# Editing a nanobody against a MazF family transcriptional regulator

The target was a MazF family transcriptional regulator from Nitrospirota.

Target sequence: MTSYDRGDVVLATLPFSGLTGIKQRPAVVVSAPHPSVDLLLLPPTSKLEHLQLGEFALADWKAAGLLFPSAIKRGLFTLDSARINRRFGRLTTADQEGLNRALRLWLGL

Starting nanobody, numbered sequentially along the chain: EVQLQASGGGLVQPGGSLRLSCAASGITVSTYITSWYRQAPGKQREVVATITPDGYTEYQDSVEGRFTISRDMAKNTVYLQMNSLKPEDTAVYFCNAALTPSSTEQYWGQGTQVTVSS

The two are predicted to dock like this:
Amino acid sequence: MTSYDRGDVVLATLPFSGLTGIKQRPAVVVSAPHPSVDLLLLPPTSKLEHLQLGEFALADWKAAGLLFPSAIKRGLFTLDSARINRRFGRLTTADQEGLNRALRLWLGL
Amino acid sequence: EVQLQASGGGLVQPGGSLRLSCAASGITVSTYITSWYRQAPGKQREVVATITPDGYTEYQDSVEGRFTISRDMAKNTVYLQMNSLKPEDTAVYFCNAALTPSSTEQYWGQGTQVTVSS
């Protein structure tokens, strides 16, 4: 059983708005490791324009293992870790700090 | 000594199809992340489609459902099947191979022009 840490970038099967319902897409693990199988995930977006409060473009999406320029956008999912297909990589320290700031803002912490 | 030879571009009407080919020598395509990029006049080069060594594919939103990236391991070649072409797809298309997304070891093919016009 693979353990996933906060900041990991994974390929996950997530809901997709529109007619198809679900698809594989990249997501950032935002939860700490836990014995339960559920993770909190935040899928980045390649739509980099018109970012709203707290949203930001990753400074180094390539180092994170992402294939396209990407931004952190408000939108959290809970997902069973069995739906994680594999790990792509991990956010850089600077981008994890950006994520931490966004989560604090969005969650009122 | 590594070479990527892109071909298959041309002039096509809207709604038409083209298949781009990227023949590689000096590397084995299945061990690299291989991508198609495009650059329209006056714009920055942008990634359009990518295939990883393990076969995961990802596409730019504007081409998903119309373009398909694939490989032929026997021919050491990467393809981009482009269907339902639109005028905004007009660009020079380039193939790229990189060991990792952040790798400085990257190889580029020469561009092939795709023009979608009535």

All structures here were computed, and every statement about binding is a prediction drawn from a modeled interface rather than a measurement.

## Pro101Val, Glu105Pro and Gln106Gly

Together, these three CDR3 edits were expected to reduce affinity. Binder Pro101 had rested against target Lys62 and Gly65, while binder Gln106 only grazed that lysine and Glu105 had no consistent partner. The variant could not be placed reliably on the target. Moving a proline and adding a glycine may have reshaped the loop, but no single edit could be blamed.

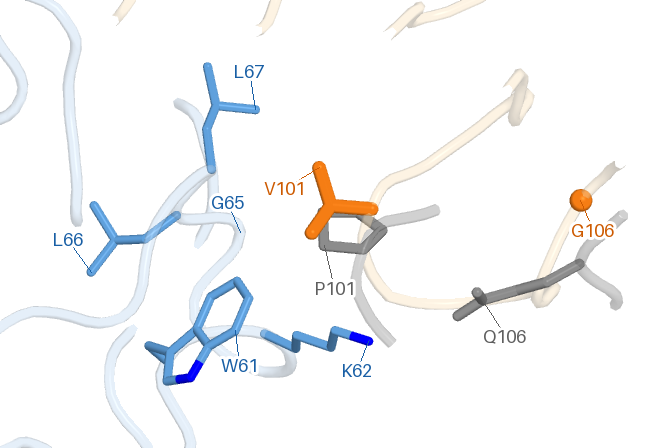
Pro101Val and Gln106Gly near target Lys62, Gly65 and Leu67, with old side chains in gray, new ones in orange and target residues in blue. Throughout, dashed lines are the polar contacts of just the one model drawn; the discussion ignores those that don't recur across predictions.

## Glu58Arg

This CDR2 edit was expected to reduce affinity sharply. Binder Glu58 had lain against target Phe68, and with arginine the binding mode became uncertain. A longer, positive side chain may have been a poor match for a site flanked by target lysines and arginines.

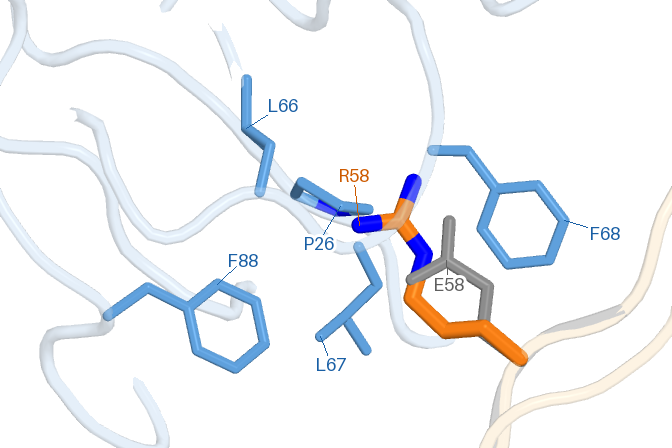
Glu58Arg, laid onto the earlier design's pose, with target Pro26, Leu67 and Phe68.

## Tyr59Glu

Expected affinity was essentially unchanged by Tyr59Glu, so the starting design remained the running best. Both side chains at this CDR2 position only brushed target Phe68, which probably explained why such different chemistry mattered so little.

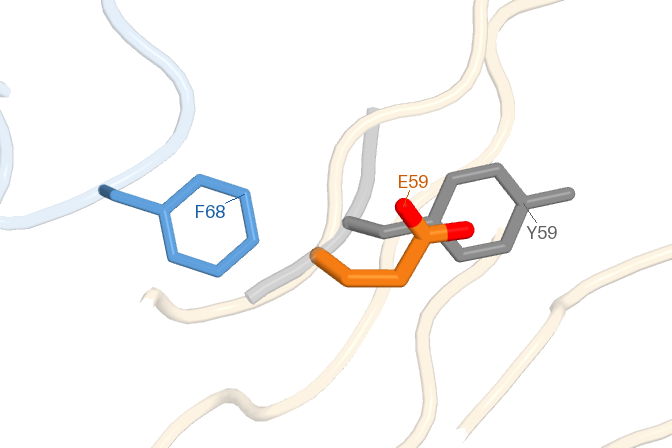
Tyr59Glu beside target Phe68.

## Asp54Leu

Leucine at CDR2 position 54 was expected to enhance affinity, and this variant became the running best. Binder Asp54 had formed a salt bridge with target Arg86. Leu54 instead lay against target Gln24 and made a backbone hydrogen bond to it.

The whole nanobody shifted. Binder Thr31 gained a backbone hydrogen bond to target Arg86, and binder Thr52 a hydrogen bond to target Gln24. Binder Ile33 traded target Leu67 for Phe88, while binder Tyr56 left target Leu11 and Leu67. Giving up the salt bridge apparently allowed a better overall fit.

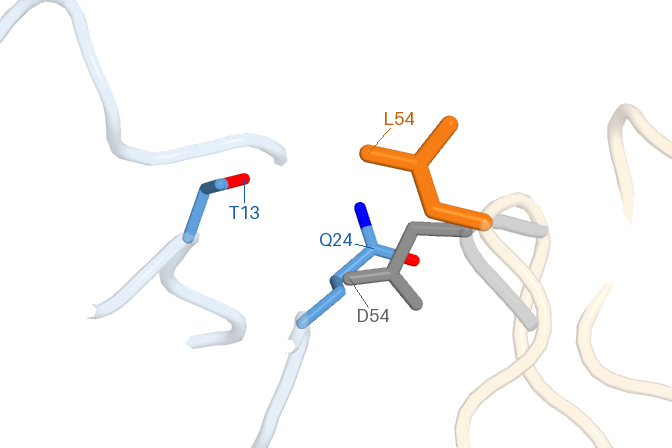
Asp54Leu near target Thr13 and Gln24, with the old binder laid onto the new pose.

## Tyr56Glu

A large reduction in affinity was expected for Tyr56Glu. In the shifted pose, this CDR2 tyrosine had covered target Lys23, Gln24, Arg25 and Pro26, whereas the glutamate variant had no dependable placement. Nearby positive residues evidently did not guarantee a place for an acid, perhaps because its charge would have shed water without finding a well-aligned partner.

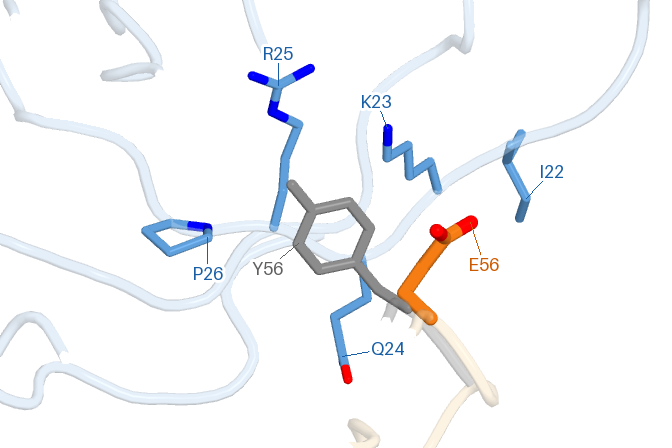
Tyr56Glu beside target residues Ile22 through Pro26.

## Glu58His

Histidine at position 58 was expected to reduce affinity greatly. In the running best, binder Glu58 hydrogen-bonded to target Ser46 as well as touching Phe68. With histidine, no trustworthy complex emerged. Taken with the arginine result, this suggested that the site favored glutamate's negative charge or particular shape.

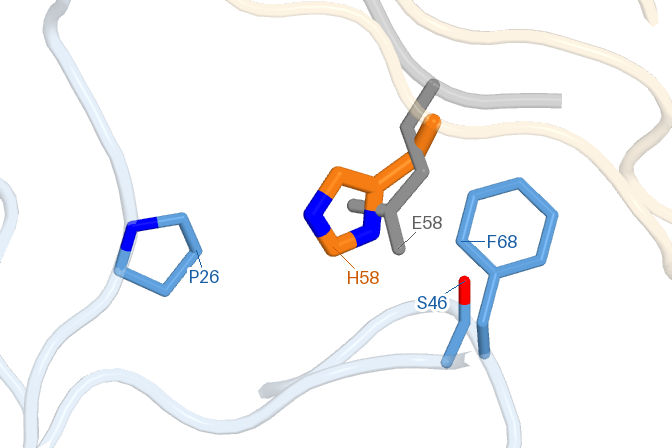
Glu58His with target Pro26, Ser46 and Phe68.

## Thr52Leu

This CDR2 edit was expected to enhance affinity and was carried forward alongside Leu54. Binder Thr52 had touched target Leu11 and hydrogen-bonded to Gln24. Leucine gave up the hydrogen bond but lay against both residues, while binder Tyr56 lost contact with target Arg25 and Pro26. The longer side chain plausibly filled the space between target Leu11 and Gln24 more completely.

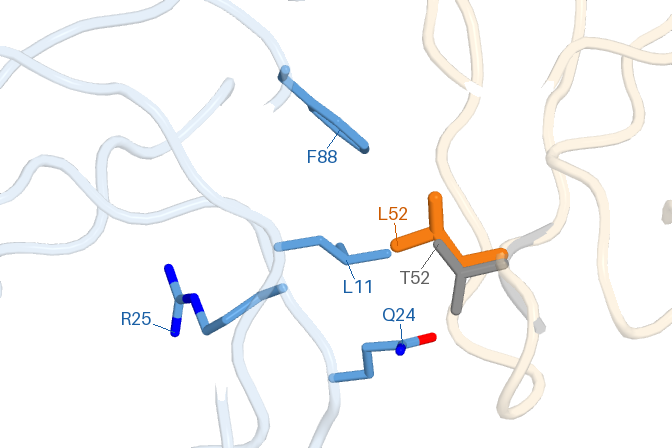
Thr52Leu among target Leu11, Gln24, Arg25 and Phe88.

## Thr50Val

Thr50Val left expected affinity about where it was and was not kept. Valine, nearly identical to threonine in shape, preserved this CDR2 position's contacts with target Leu67 and Phe68. The hydroxyl group therefore seemed neither necessary nor costly.

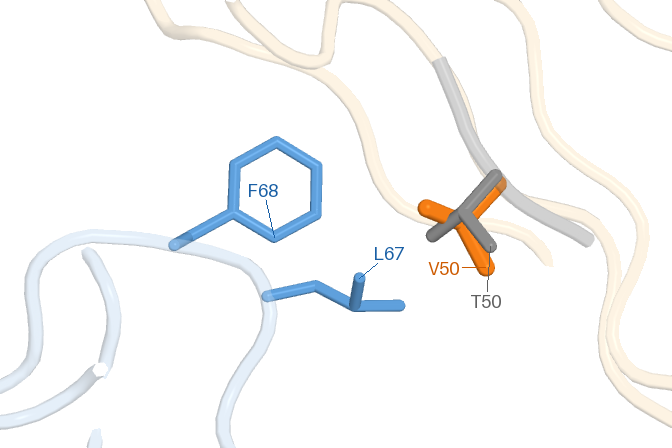
Thr50Val against target Leu67 and Phe68.

## Thr50Asn, Leu52Ile and Leu54Ile

The combination was expected to reduce affinity severely. Binder Thr50 had contacted target Leu67 and Phe68, binder Leu52 had met target Leu11 and Gln24, and binder Leu54 also adjoined that glutamine. None of these contacts could be confirmed in the variant, whose placement was uncertain. Asparagine brought an amide to a nonpolar patch, and isoleucine branches closer to the backbone than leucine, but the effects could not be separated.

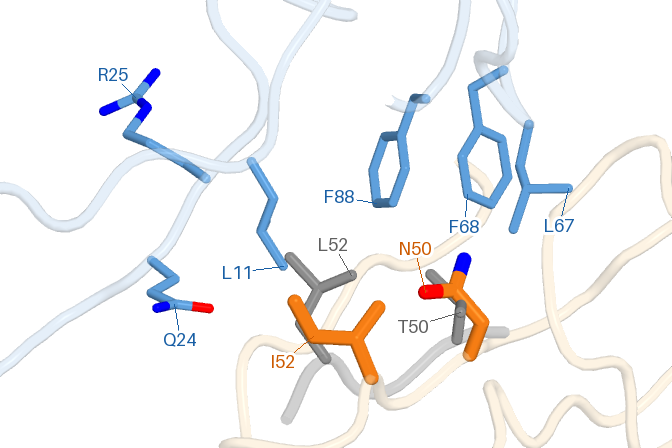
Leu52Ile and Thr50Asn with target Leu11, Gln24, Leu67 and Phe68.

## Thr100Lys

Lysine at CDR3 position 100 was expected to bring a steep reduction in affinity. Binder Thr100 had nestled against target Arg86 and Phe88, but lysine only skimmed target Arg87 and Phe88. Binder Leu52 also lost both its partners, although binder Tyr56 regained target Arg25. A long, positive side chain beside two arginines probably loosened the fit.

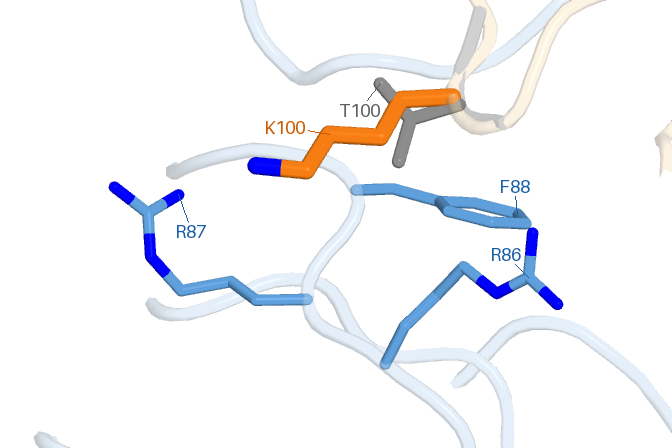
Thr100Lys beside target Arg86, Arg87 and Phe88.

## Thr50Pro

Proline at position 50 was expected to enhance affinity, and it joined Leu52 and Leu54 in the running best. Like threonine, it touched target Leu67 and Phe68, while binder Leu52 lost contact with target Leu11. The contacts did not explain the gain. Since valine had made no difference, proline's ring shape or backbone constraint was a likelier cause than nonpolar character alone.

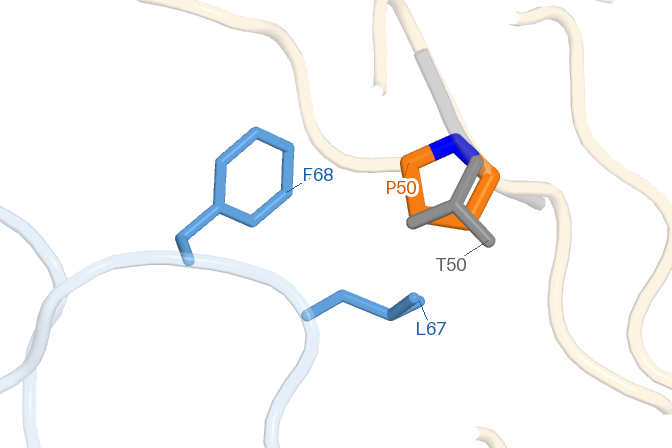
Thr50Pro against target Leu67 and Phe68.

## Tyr56Trp

Enlarging residue 56 to tryptophan was expected to reduce affinity. Binder Tyr56 had by then lain along target Ile22, Lys23 and Gln24, hydrogen-bonding to the Ile22 backbone. Tryptophan kept target Lys23 and Gln24 but lost both interactions with Ile22. Its larger ring may have fitted awkwardly.

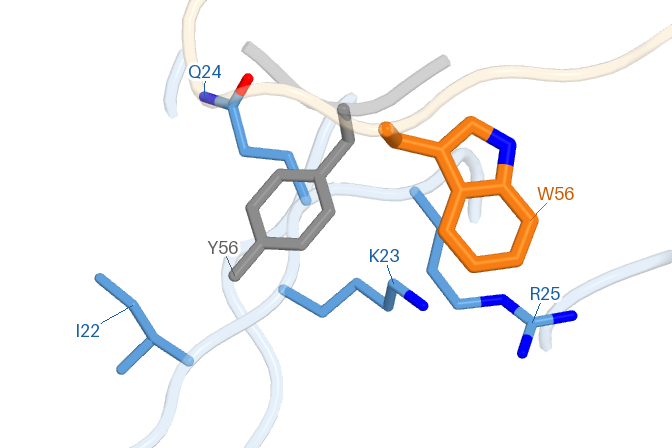
Tyr56Trp alongside target Ile22, Lys23, Gln24 and Arg25.

## Tyr56Gly

Little change in affinity was expected from Tyr56Gly, and the running best kept its tyrosine. Glycine gave up the hydrogen bond and nearly all contact, merely grazing target Gln24. The tyrosine's interactions thus appeared dispensable, suggesting that glutamate and tryptophan had suffered from the charge or bulk they introduced.

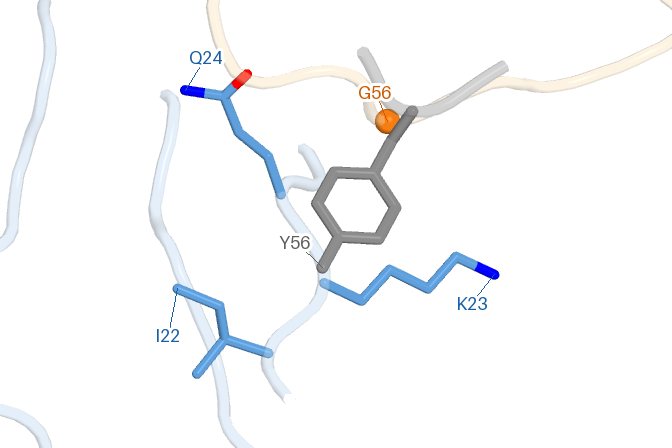
Tyr56Gly near target Ile22, Lys23 and Gln24.

## Leu54Phe

Affinity was expected to be greatly reduced by Leu54Phe. Phenylalanine still touched target Gln24 but lacked the backbone hydrogen bond made by binder Leu54. Binder Leu52 moved from target Gln24 to Pro26, and binder Tyr56 exchanged target Lys23 for Arg25 and Pro26. The aromatic ring seemed too bulky to preserve CDR2's alignment.

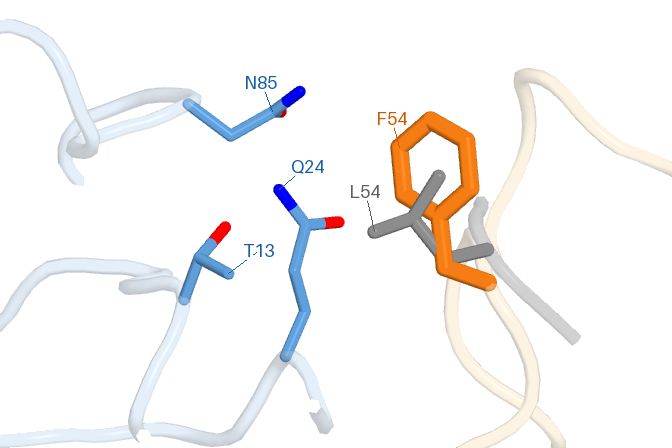
Leu54Phe among target Thr13, Gln24 and Asn85.

## Pro101Leu

This single CDR3 edit was expected to reduce affinity drastically. Binder Pro101 had sat against target Gly65, Leu67 and Phe88, and the leucine variant gave no convincing complex. As the valine-containing variant had also fared poorly, proline's compact ring or its restraint of the loop probably mattered.

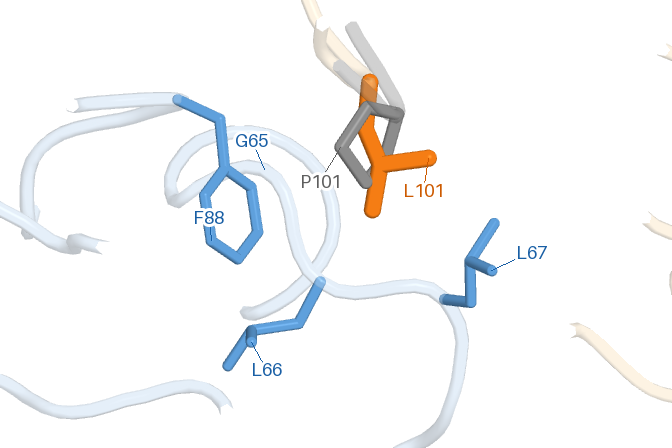
Pro101Leu with target Gly65, Leu66, Leu67 and Phe88.

## Thr34Ile, Leu52Gln and Tyr56Gly

These three edits together were expected to enhance affinity, and all were kept. Binder Gln52 reached both target Leu11 and Gln24, where leucine had retained only Gln24. Binder Gly56 again gave up the tyrosine's contacts, and binder Ser102 lost a hydrogen bond to the backbone of target Phe88. CDR1 position 34 had no consistent target partner before or after.

Tyr56Gly alone had been neutral, so the gain presumably involved Gln52, an indirect effect of Ile34, or cooperation among the edits. The variant could not distinguish these possibilities.

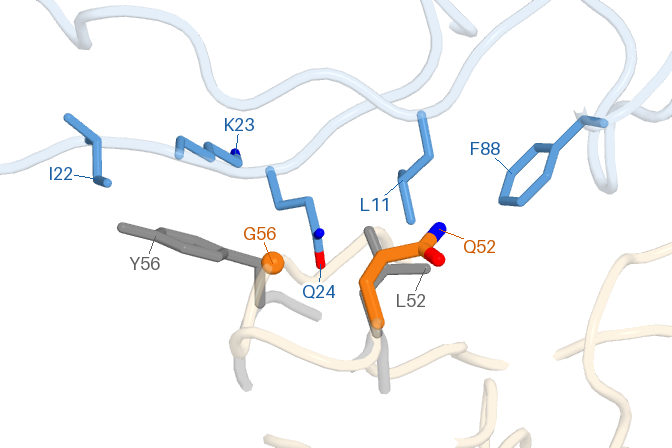
Leu52Gln and Tyr56Gly with target Leu11, Ile22, Lys23 and Gln24.

## The resulting design

The best design overall carried Thr34Ile, Thr50Pro, Thr52Gln, Asp54Leu and Tyr56Gly. Its interface was modeled with confidence, and its expected affinity was far higher than that of the starting nanobody.

Final sequence: EVQLQASGGGLVQPGGSLRLSCAASGITVSTYIISWYRQAPGKQREVVAPIQPLGGTEYQDSVEGRFTISRDMAKNTVYLQMNSLKPEDTAVYFCNAALTPSSTEQYWGQGTQVTVSS

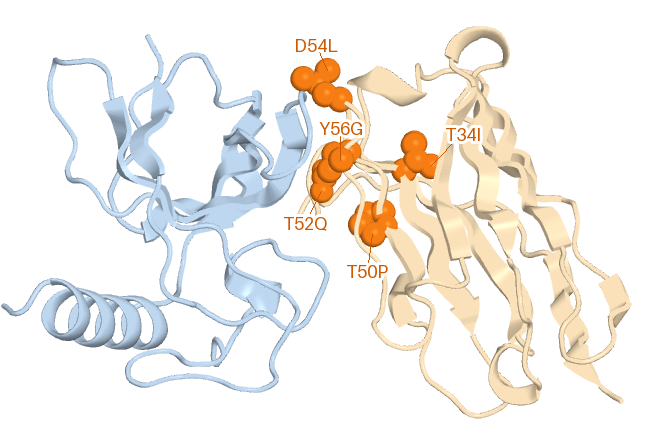
The final complex, with the target in pale blue, the binder in pale orange and side chains differing from the start as orange spheres.

## What this target wants from a binder

The predictions favored compact, nonpolar side chains against target Leu67, Phe68 and Phe88, supplied by binder Ile33, Val47, Pro50 and Pro101. Around target Leu11 and Gln24, they favored medium-sized residues: leucine or, in the final combination, glutamine at binder position 52, and leucine at 54 with its backbone hydrogen bond. Binder Pro53 also touched target Leu11.

Polar contacts completed the modeled interface. Binder Glu58 hydrogen-bonded to target Ser46, and binder Thr31 and Leu99 made backbone hydrogen bonds to target Arg86, beside the small Thr100 of CDR3. Framework Asp61 and Glu64 formed salt bridges with target Lys47, although Asp61 also lay near the like charge of target Glu49. Neither framework residue was varied.

On the binder, the predictions disfavored arginine or histidine at 58, lysine at 100, phenylalanine at 54 and loss of the proline at 101. Position 56 accepted tyrosine or glycine, but glutamate and tryptophan were unfavorable. Overall, the predictions favored side chains that fitted the available space over added bulk or charge.